# Swapping residues in a nanobody against ClpS

The nanobody covers a mostly helical surface of ClpS, the ATP-dependent Clp protease adapter protein, where exposed leucines lie among charged and polar side chains. All structures and effects on binding described here come from computation, not from experiment.

Target sequence: MNNSFRFETNFNNPILYEVIFLNDQVTTIEFIIRVLKHIFNKEHKHALKLTRKIHEEGYGVVGSYIYEIAGQKELETSLMARDENFPLRVVIKIK

Starting nanobody: QVQLVETGGGLVQAGGSLRLSCAASGNISSINVMGWFRQAPGKQRELVAAISRGGSTAYADSVKGRFTISRDNTKGSVYLQMNSLKPEDTAVYYCAALLSGGYLSDLVYWGRGTQVTVSS

Predicted structure:
Amino acid sequence: MNNSFRFETNFNNPILYEVIFLNDQVTTIEFIIRVLKHIFNKEHKHALKLTRKIHEEGYGVVGSYIYEIAGQKELETSLMARDENFPLRVVIKIK
Amino acid sequence: QVQLVETGGGLVQAGGSLRLSCAASGNISSINVMGWFRQAPGKQRELVAAISRGGSTAYADSVKGRFTISRDNTKGSVYLQMNSLKPEDTAVYYCAALLSGGYLSDLVYWGRGTQVTVSS
């Protein structure tokens, strides 16, 4: 990685942010599984479990990352959803 | 690998306009999202605008209506038209290319950055 990167944490405890998917009635299960596997590096069985959780509970935490990484994953996911005309909402909150 | 080169930064009076360009080279076919981030001294790098291969866009609230992102997928170039510039837009502007882990590991490529300075 040859680019500059700003660290927002001190070296005692890094601050982590949860990436959360919100359920909706349009975004397909197949899209959610694809995103979980490809953007969030989930193994297939885990992606299925998370997808069921999101559907049944209305939301699911799909990963925790430092601020910049959480933001990058949210951005990529949200734009991929819009390209396929899905209204998937992805939110970030401090853990 | 991907290389990103920004051009178009500079000094401009408040209310003025600038157009930033970012040329991507290398293995550009796998890049889904390109965009612009900015960092003012002492602040976190923040999203300014992003655009997907499919044309969907996202903008920071502070730039909506003033900035426009566009993309030429065949050239691998992304552009940022910045109108009605304010002193608070002063920052180093970085081009970025985001790749999902599905095709490659989680990679973000950054350009070297270009300074934009807006004088009052």
């Amino acid at each position: 990685m040859n680019n500059s990167f700003r660290f927002e944490t001190n070296f005692n405890n890094p601050i982590l942010y949860e990436v959360i998917f919100l359920n909706d009635q349009v975004t397909t299960i197949e899209f959610i599984i694809r995103v979980l596997k490809h953007i969030f590096n989930k193994e297939h069985k885990h992606a299925l479990k998370l997808t069921r959780k999101i559907h049944e509970e209305g939301y699911g935490v799909v990963g925790s990352y430092i601020y910049e990484i959480a933001g990058q994953k949210e951005l990529e996911t949200s734009l991929m959803a819009r390209d396929e005309n899905f209204p998937l909402r992805v939110v970030i909150k401090i853990k | 690998q991907v290389q990103l080169v920004e051009t178009g930064g500079g000094l401009v009076q408040a209310g003025g306009s600038l157009r930033l360009s970012c040329a991507a080279s290398g293995n550009i076919s796998s890049i889904n999202v390109m965009g612009w981030f900015r960092q003012a001294p002492g602040k976190q790098r923040e999203l300014v605008a992003a655009i997907s291969r499919g044309g969907s866009t996202a903008y920071a609230d502070s730039v909506k209506g003033r900035f426009t992102i566009s993309r030429d997928n065949t050239k691998g170039s992304v552009y940022l038209q910045m109108n009605s510039l304010k002193p608070e837009d002063t920052a180093v502007y970085y081009c970025a290319a985001l790749l999902s882990g599905g095709y490659l590991s989680d990679l973000v490529y950054w350009g070297r950055g270009t300074q934009v300075t807006v004088s009052s």

Residues are numbered sequentially along each chain, not by an antibody scheme. Every swap is in the nanobody, whose binding loops are CDR1, CDR2 and CDR3. Each step is made on, and compared with, the current lead, meaning the best design so far.

## Step 1: valine 108 to leucine

Val108 in CDR3 rests against target Gln72. What happens when it becomes leucine, one carbon larger?

Predicted binding is much weaker. The variant cannot be placed reliably on ClpS, so its contacts are unknown. The spot may favor valine's compact shape.

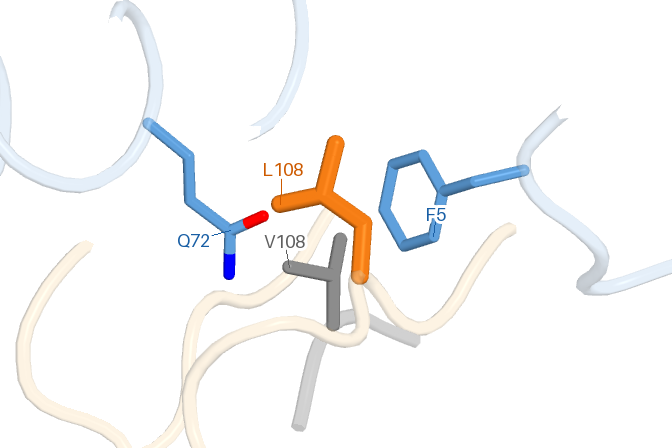
Valine 108 to leucine, with the old side chain in gray, the new one in orange, and target Phe5 and Gln72 in blue. These views use one predicted model apiece and draw its polar contacts as dashes; the description keeps to bonds found in a majority of the models.

## Step 2: leucine 98 to isoleucine

Leu98 in CDR3 also lies against target Gln72. Does it matter if isoleucine moves the branch closer to the backbone?

Predicted binding is essentially unchanged, and leucine stays. Ile98 only grazes target Gln72, Leu75 and Glu76, and the backbone hydrogen bond between nanobody Gly101 and target His38 disappears. The position seems to tolerate some variation in hydrophobic shape.

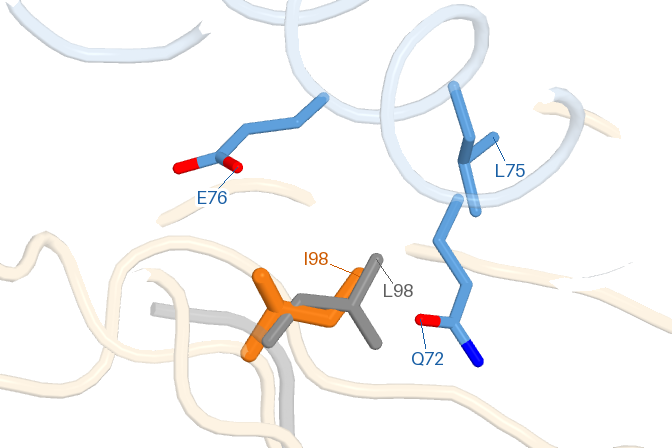
Leucine 98 to isoleucine beside target Gln72, Leu75 and Glu76.

## Step 3: serine 56 to threonine

Ser56 in CDR2 hydrogen bonds to target Asp83, engaging the backbone and side chain of both residues. How does threonine, with its added methyl group, compare?

The result is a large predicted loss, with no dependable bound structure. Threonine still has a hydroxyl, but its methyl may disturb the geometry those bonds require.

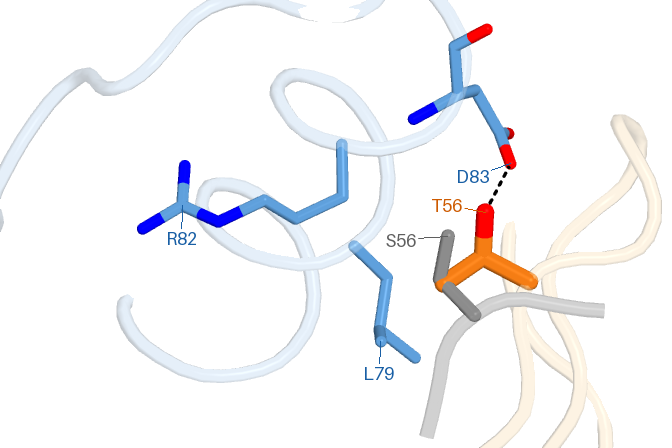
Serine 56 to threonine near target Leu79, Arg82 and Asp83.

## Step 4: alanine 50 to tyrosine and glycine 54 to tyrosine

In CDR2, Ala50 contacts target Leu75, while the Gly54 backbone hydrogen bonds to target Asp83. What does tyrosine at both positions do?

The pair is computed to be strongly unfavorable, and the nanobody's placement becomes uncertain. A ring could crowd position 50, or losing glycine could strain the loop. This step cannot separate the two.

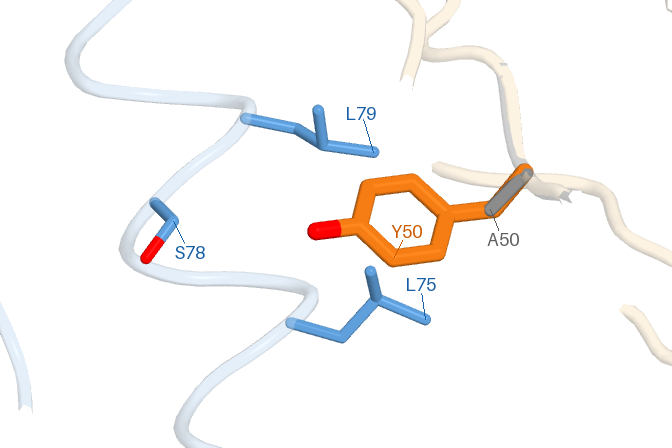
Alanine 50 to tyrosine, overlaid on the earlier pose, with target Leu75, Ser78 and Leu79.

## Step 5: isoleucine 51 to valine and serine 52 to glutamine

Ile51 in CDR2 only brushes target Leu79, whereas Ser52 sits against that leucine and hydrogen bonds to target Asp83. What follows from shortening the first to valine and lengthening the second to glutamine?

The modelled interaction gets much weaker, and no convincing complex emerges. Glutamine may overshoot serine's bonding partner, although the valine could also contribute.

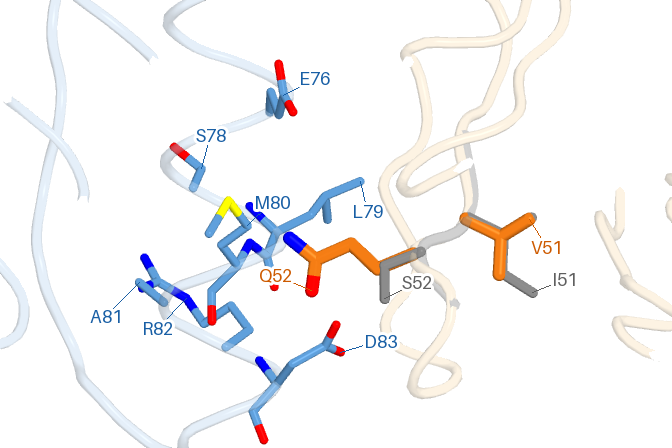
Isoleucine 51 to valine and serine 52 to glutamine, overlaid on the earlier pose, near target Leu79 and Asp83.

## Step 6: threonine 57 to methionine and alanine 58 to leucine

Both CDR2 residues just reach target Leu79, and Ala58 also skims target Leu75. How do the larger, hydrophobic methionine and leucine fare here?

This variant is predicted to bind far worse and has no trustworthy placement. The light original contacts do not explain why.

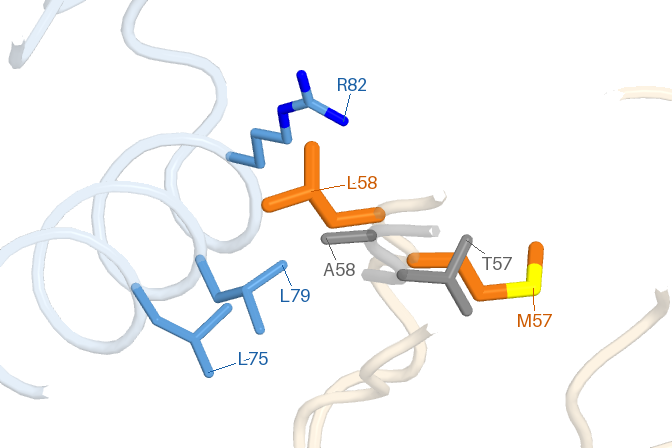
Threonine 57 to methionine and alanine 58 to leucine near target Leu75, Leu79 and Arg82.

## Step 7: glycine 54 to serine

Gly54 bonds to target Asp83 through its backbone. What if it alone changes, to serine?

Predicted binding is far weaker, and the bound arrangement is unresolved. Glycine allows backbone angles that other residues adopt poorly, and a need for that freedom would fit both this result and the tyrosine variant.

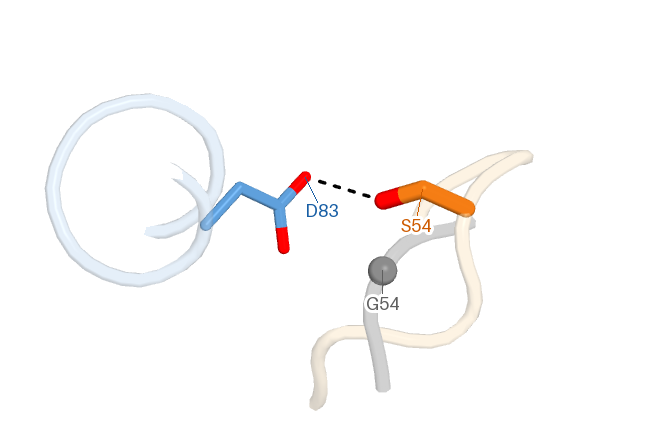
Glycine 54 to serine beside target Asp83.

## Step 8: serine 52 to glycine and serine 56 to leucine

Both serines hydrogen bond to target Asp83, and Ser52 also meets target Leu79. What comes of putting glycine at 52 and leucine at 56?

A large predicted loss follows, leaving no reliable contacts to inspect. Neither new residue offers a hydroxyl to the aspartate, a plausible cause, though each swap's share is unknown.

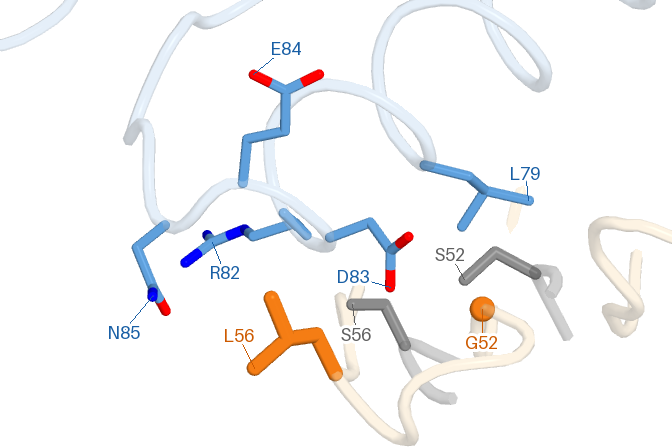
Serine 52 to glycine and serine 56 to leucine around target Leu79, Arg82 and Asp83.

## Step 9: serine 56 to tryptophan

How does the interface respond when Ser56, the small partner of target Asp83, becomes tryptophan?

The design is predicted to bind worse, though the drop is smaller than with threonine, and its placement is again doubtful. Size alone therefore seems a poor explanation. More likely, each replacement upsets serine's particular hydrogen bonding.

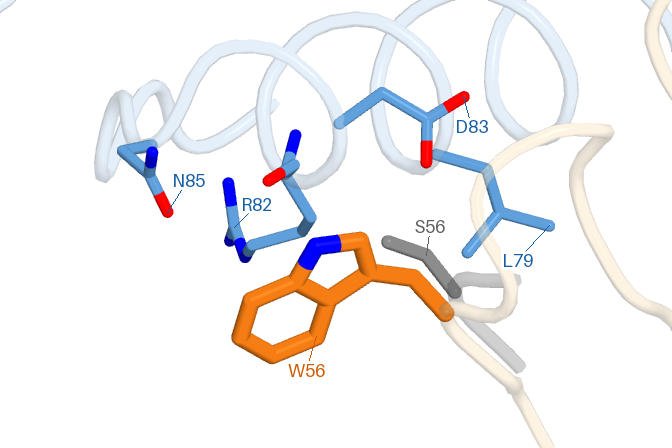
Serine 56 to tryptophan with target Leu79, Arg82, Asp83 and Asn85.

## Step 10: glycine 55 to histidine and alanine 58 to arginine

In CDR2, Gly55 makes glancing contact with target Asp83, as Ala58 does with target Leu75 and Leu79. What do histidine at 55 and arginine at 58 change?

The modelled interaction gets much stronger, and this design replaces the starting one as the current lead. His55 still only grazes the aspartate, but Arg58 forms a salt bridge with target Glu74 and lies along target Leu75. Arginine's hydrocarbon stem and positive tip suit a leucine next to an acid. It is the likelier source of the gain, although the swaps are not tested separately here.

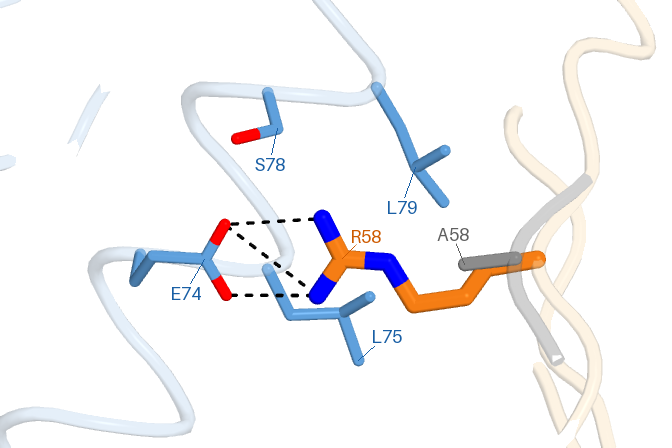
Alanine 58 to arginine beside target Glu74, Leu75, Ser78 and Leu79.

## Step 11: valine 33 to tyrosine and serine 100 to glycine

Val33 in CDR1 nestles against target Glu76 and Leu79. In the current lead, Ser100 in CDR3 contacts target Ile39 and hydrogen bonds to target Glu76. What if they become tyrosine and glycine, respectively?

Predicted binding is much weaker, with no clear docking arrangement. Tyrosine may be too bulky for valine's place, while glycine removes a hydroxyl and could loosen CDR3.

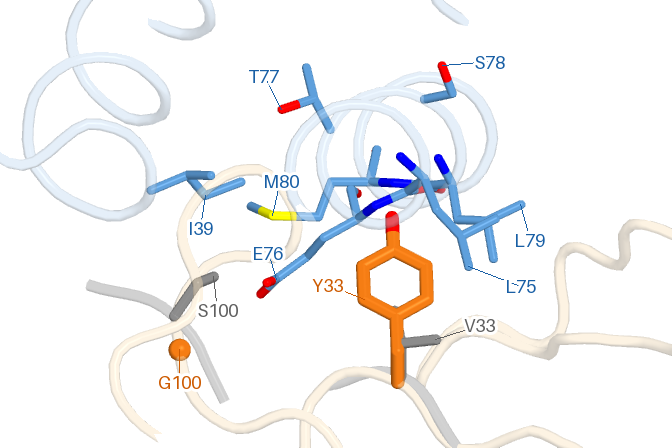
Valine 33 to tyrosine and serine 100 to glycine, overlaid on the earlier pose, near target Ile39, Glu76 and Leu79.

## Step 12: alanine 50 to lysine and glycine 101 to glutamate

Ala50 touches target Leu75, and Gly101 in CDR3 shares a backbone hydrogen bond with target His38. How do a positive lysine at 50 and a negative glutamate at 101 behave?

Together they are computed to be highly unfavorable, and the complex is poorly defined. Like tyrosine, lysine may need more room than position 50 offers. Glutamate could also distort its loop.

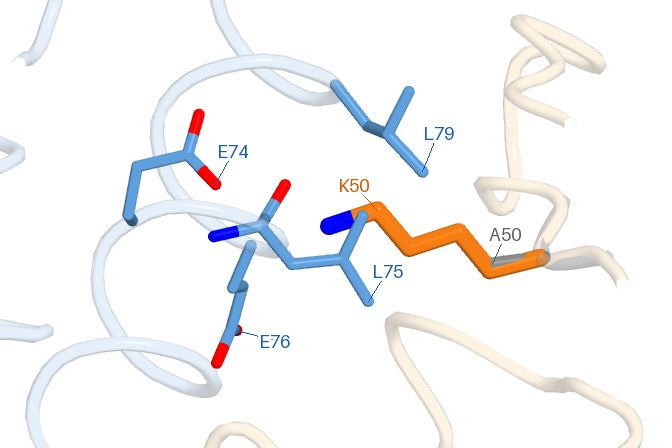
Alanine 50 to lysine, overlaid on the earlier pose, with target Glu74, Leu75, Glu76 and Leu79.

## Step 13: valine 33 to lysine and isoleucine 51 to valine

Val33 meets target Glu76 and Leu79, and Ile51 skims the same leucine. What happens with lysine at 33, near the glutamate, and valine at 51?

The variant is predicted to bind far worse and cannot be positioned with confidence. Burying lysine may cost more than a nearby acid repays. Val51, now present in two losing pairs, cannot be ruled out either.

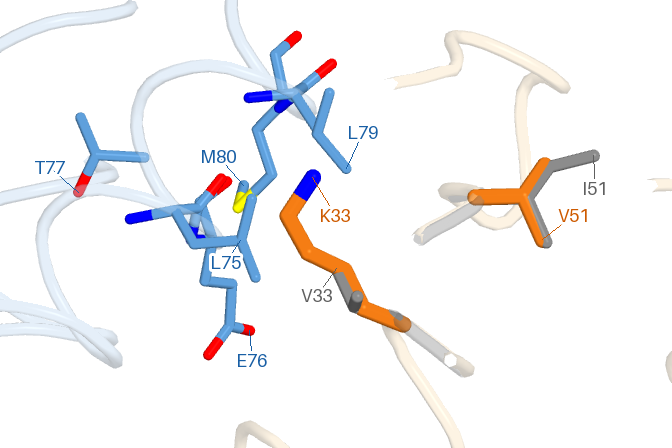
Valine 33 to lysine and isoleucine 51 to valine, overlaid on the earlier pose, near target Glu76 and Leu79.

## Step 14: arginine 58 to phenylalanine

Arg58 pairs with target Glu74 and leans on target Leu75. How does phenylalanine's uncharged ring compare?

It brings a large predicted loss. Phe58 keeps the leucine contact but has no salt bridge, and nanobody Ser100 loses its contact with target Ile39. This single swap suggests that the charge matters, consistent with the earlier loss for the pair containing Leu58.

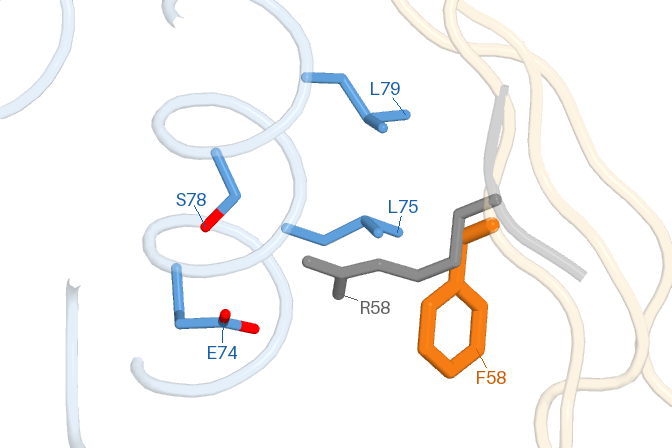
Arginine 58 to phenylalanine beside target Glu74 and Leu75.

## Step 15: valine 33 to tryptophan and serine 100 to valine

Val33 lies against target Glu76 and Leu79, while Ser100 touches target Ile39 and bonds to that glutamate. What is the effect of tryptophan at 33 with valine at 100?

The modelled interaction gets far weaker, without a credible bound structure. Crowding at 33 would fit tyrosine, lysine and tryptophan alike, but each comes with a second swap, here one that removes a hydroxyl.

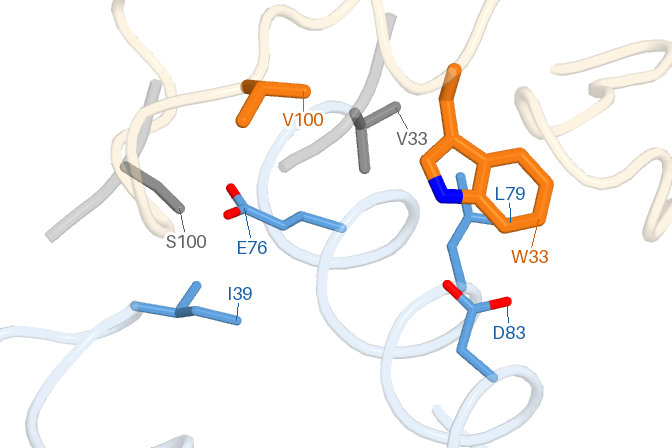
Valine 33 to tryptophan and serine 100 to valine near target Ile39, Glu76, Leu79 and Asp83.

## Step 16: leucine 98 to methionine

In the current lead, Leu98 contacts target Gln72 and Leu75. What does unbranched methionine do in its place?

Predicted binding is stronger, and Met98 joins the current lead. It keeps both contacts and extends to target Glu76, although nanobody Ser100 gives up its bond to that glutamate and its contact with target Ile39. A longer, flexible chain probably follows the helix surface better than leucine or isoleucine.

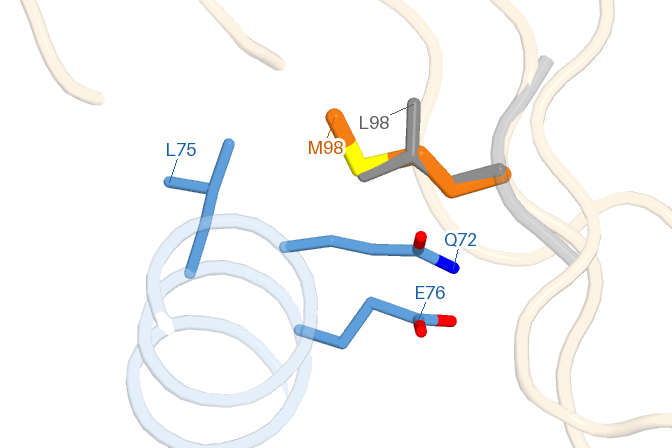
Leucine 98 to methionine with target Gln72, Leu75 and Glu76.

## Step 17: histidine 55 to glycine and methionine 98 to leucine

His55 brushes target Asp83, and Met98 spans target Gln72, Leu75 and Glu76. What if they return to glycine and leucine while Arg58 stays?

The reversal is computed to be unfavorable, so the current lead stands. Gly55 still grazes the aspartate, Leu98 rests only on target Gln72, and the backbone of nanobody Gly102 gains a hydrogen bond to target Asn41. Reduced packing at 98 could explain the loss, leaving the value of His55 unsettled.

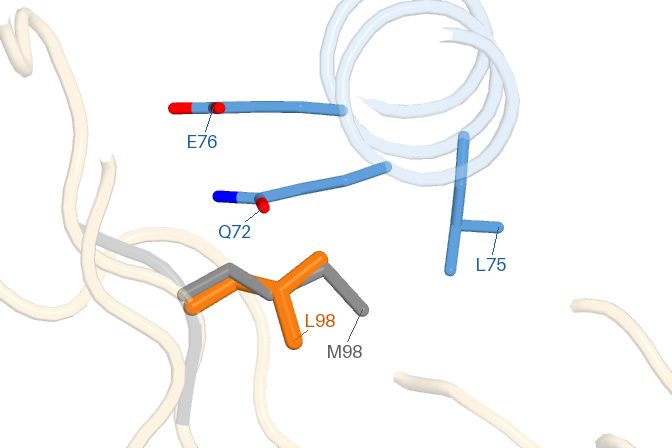
Methionine 98 to leucine with target Gln72, Leu75 and Glu76.

## The design with His55, Arg58 and Met98

The best design overall comes from step 16 and carries glycine 55 to histidine, alanine 58 to arginine and leucine 98 to methionine. It is predicted to bind far better than the starting nanobody, and its interface is modelled with confidence.

Final sequence: QVQLVETGGGLVQAGGSLRLSCAASGNISSINVMGWFRQAPGKQRELVAAISRGHSTRYADSVKGRFTISRDNTKGSVYLQMNSLKPEDTAVYYCAAMLSGGYLSDLVYWGRGTQVTVSS

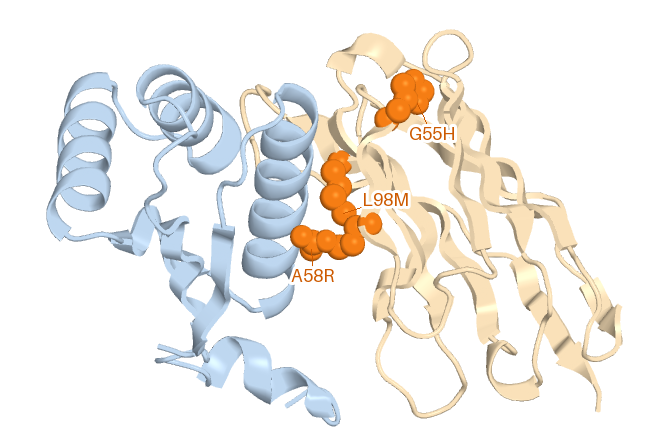
The whole final complex, with ClpS in pale blue, the nanobody in pale orange, and side chains that differ from the start as orange spheres.

## What the predictions favor on ClpS

At the center, the predictions favor compact hydrophobic residues. Nanobody Val33 covers target Glu76 and Leu79, while Ala50 and framework Leu47 meet target Leu75. Nearby, they favor flexible methionine at 98 and valine at 108, both against target Gln72.

Polar contacts surround this patch. Target Asp83 is best served by the nanobody's small Ser52, Gly54 and Ser56, and target Glu74 by a long, positive arginine at 58. The final model also holds contacts that no swap tests directly. Nanobody Asn32 hydrogen bonds to target Glu76 and touches target Met80, Ser105 bonds to target Lys73 and the backbone of target Ile39, and Asp106 forms a salt bridge with that lysine while resting on target Ile69.

The predictions argue against replacing Gly54, Ser56 or Val108, even conservatively, and against trading the charge at 58 for hydrophobic contact alone. Bulky or charged residues at 33 and 50 also look best avoided, though that evidence comes only from paired swaps.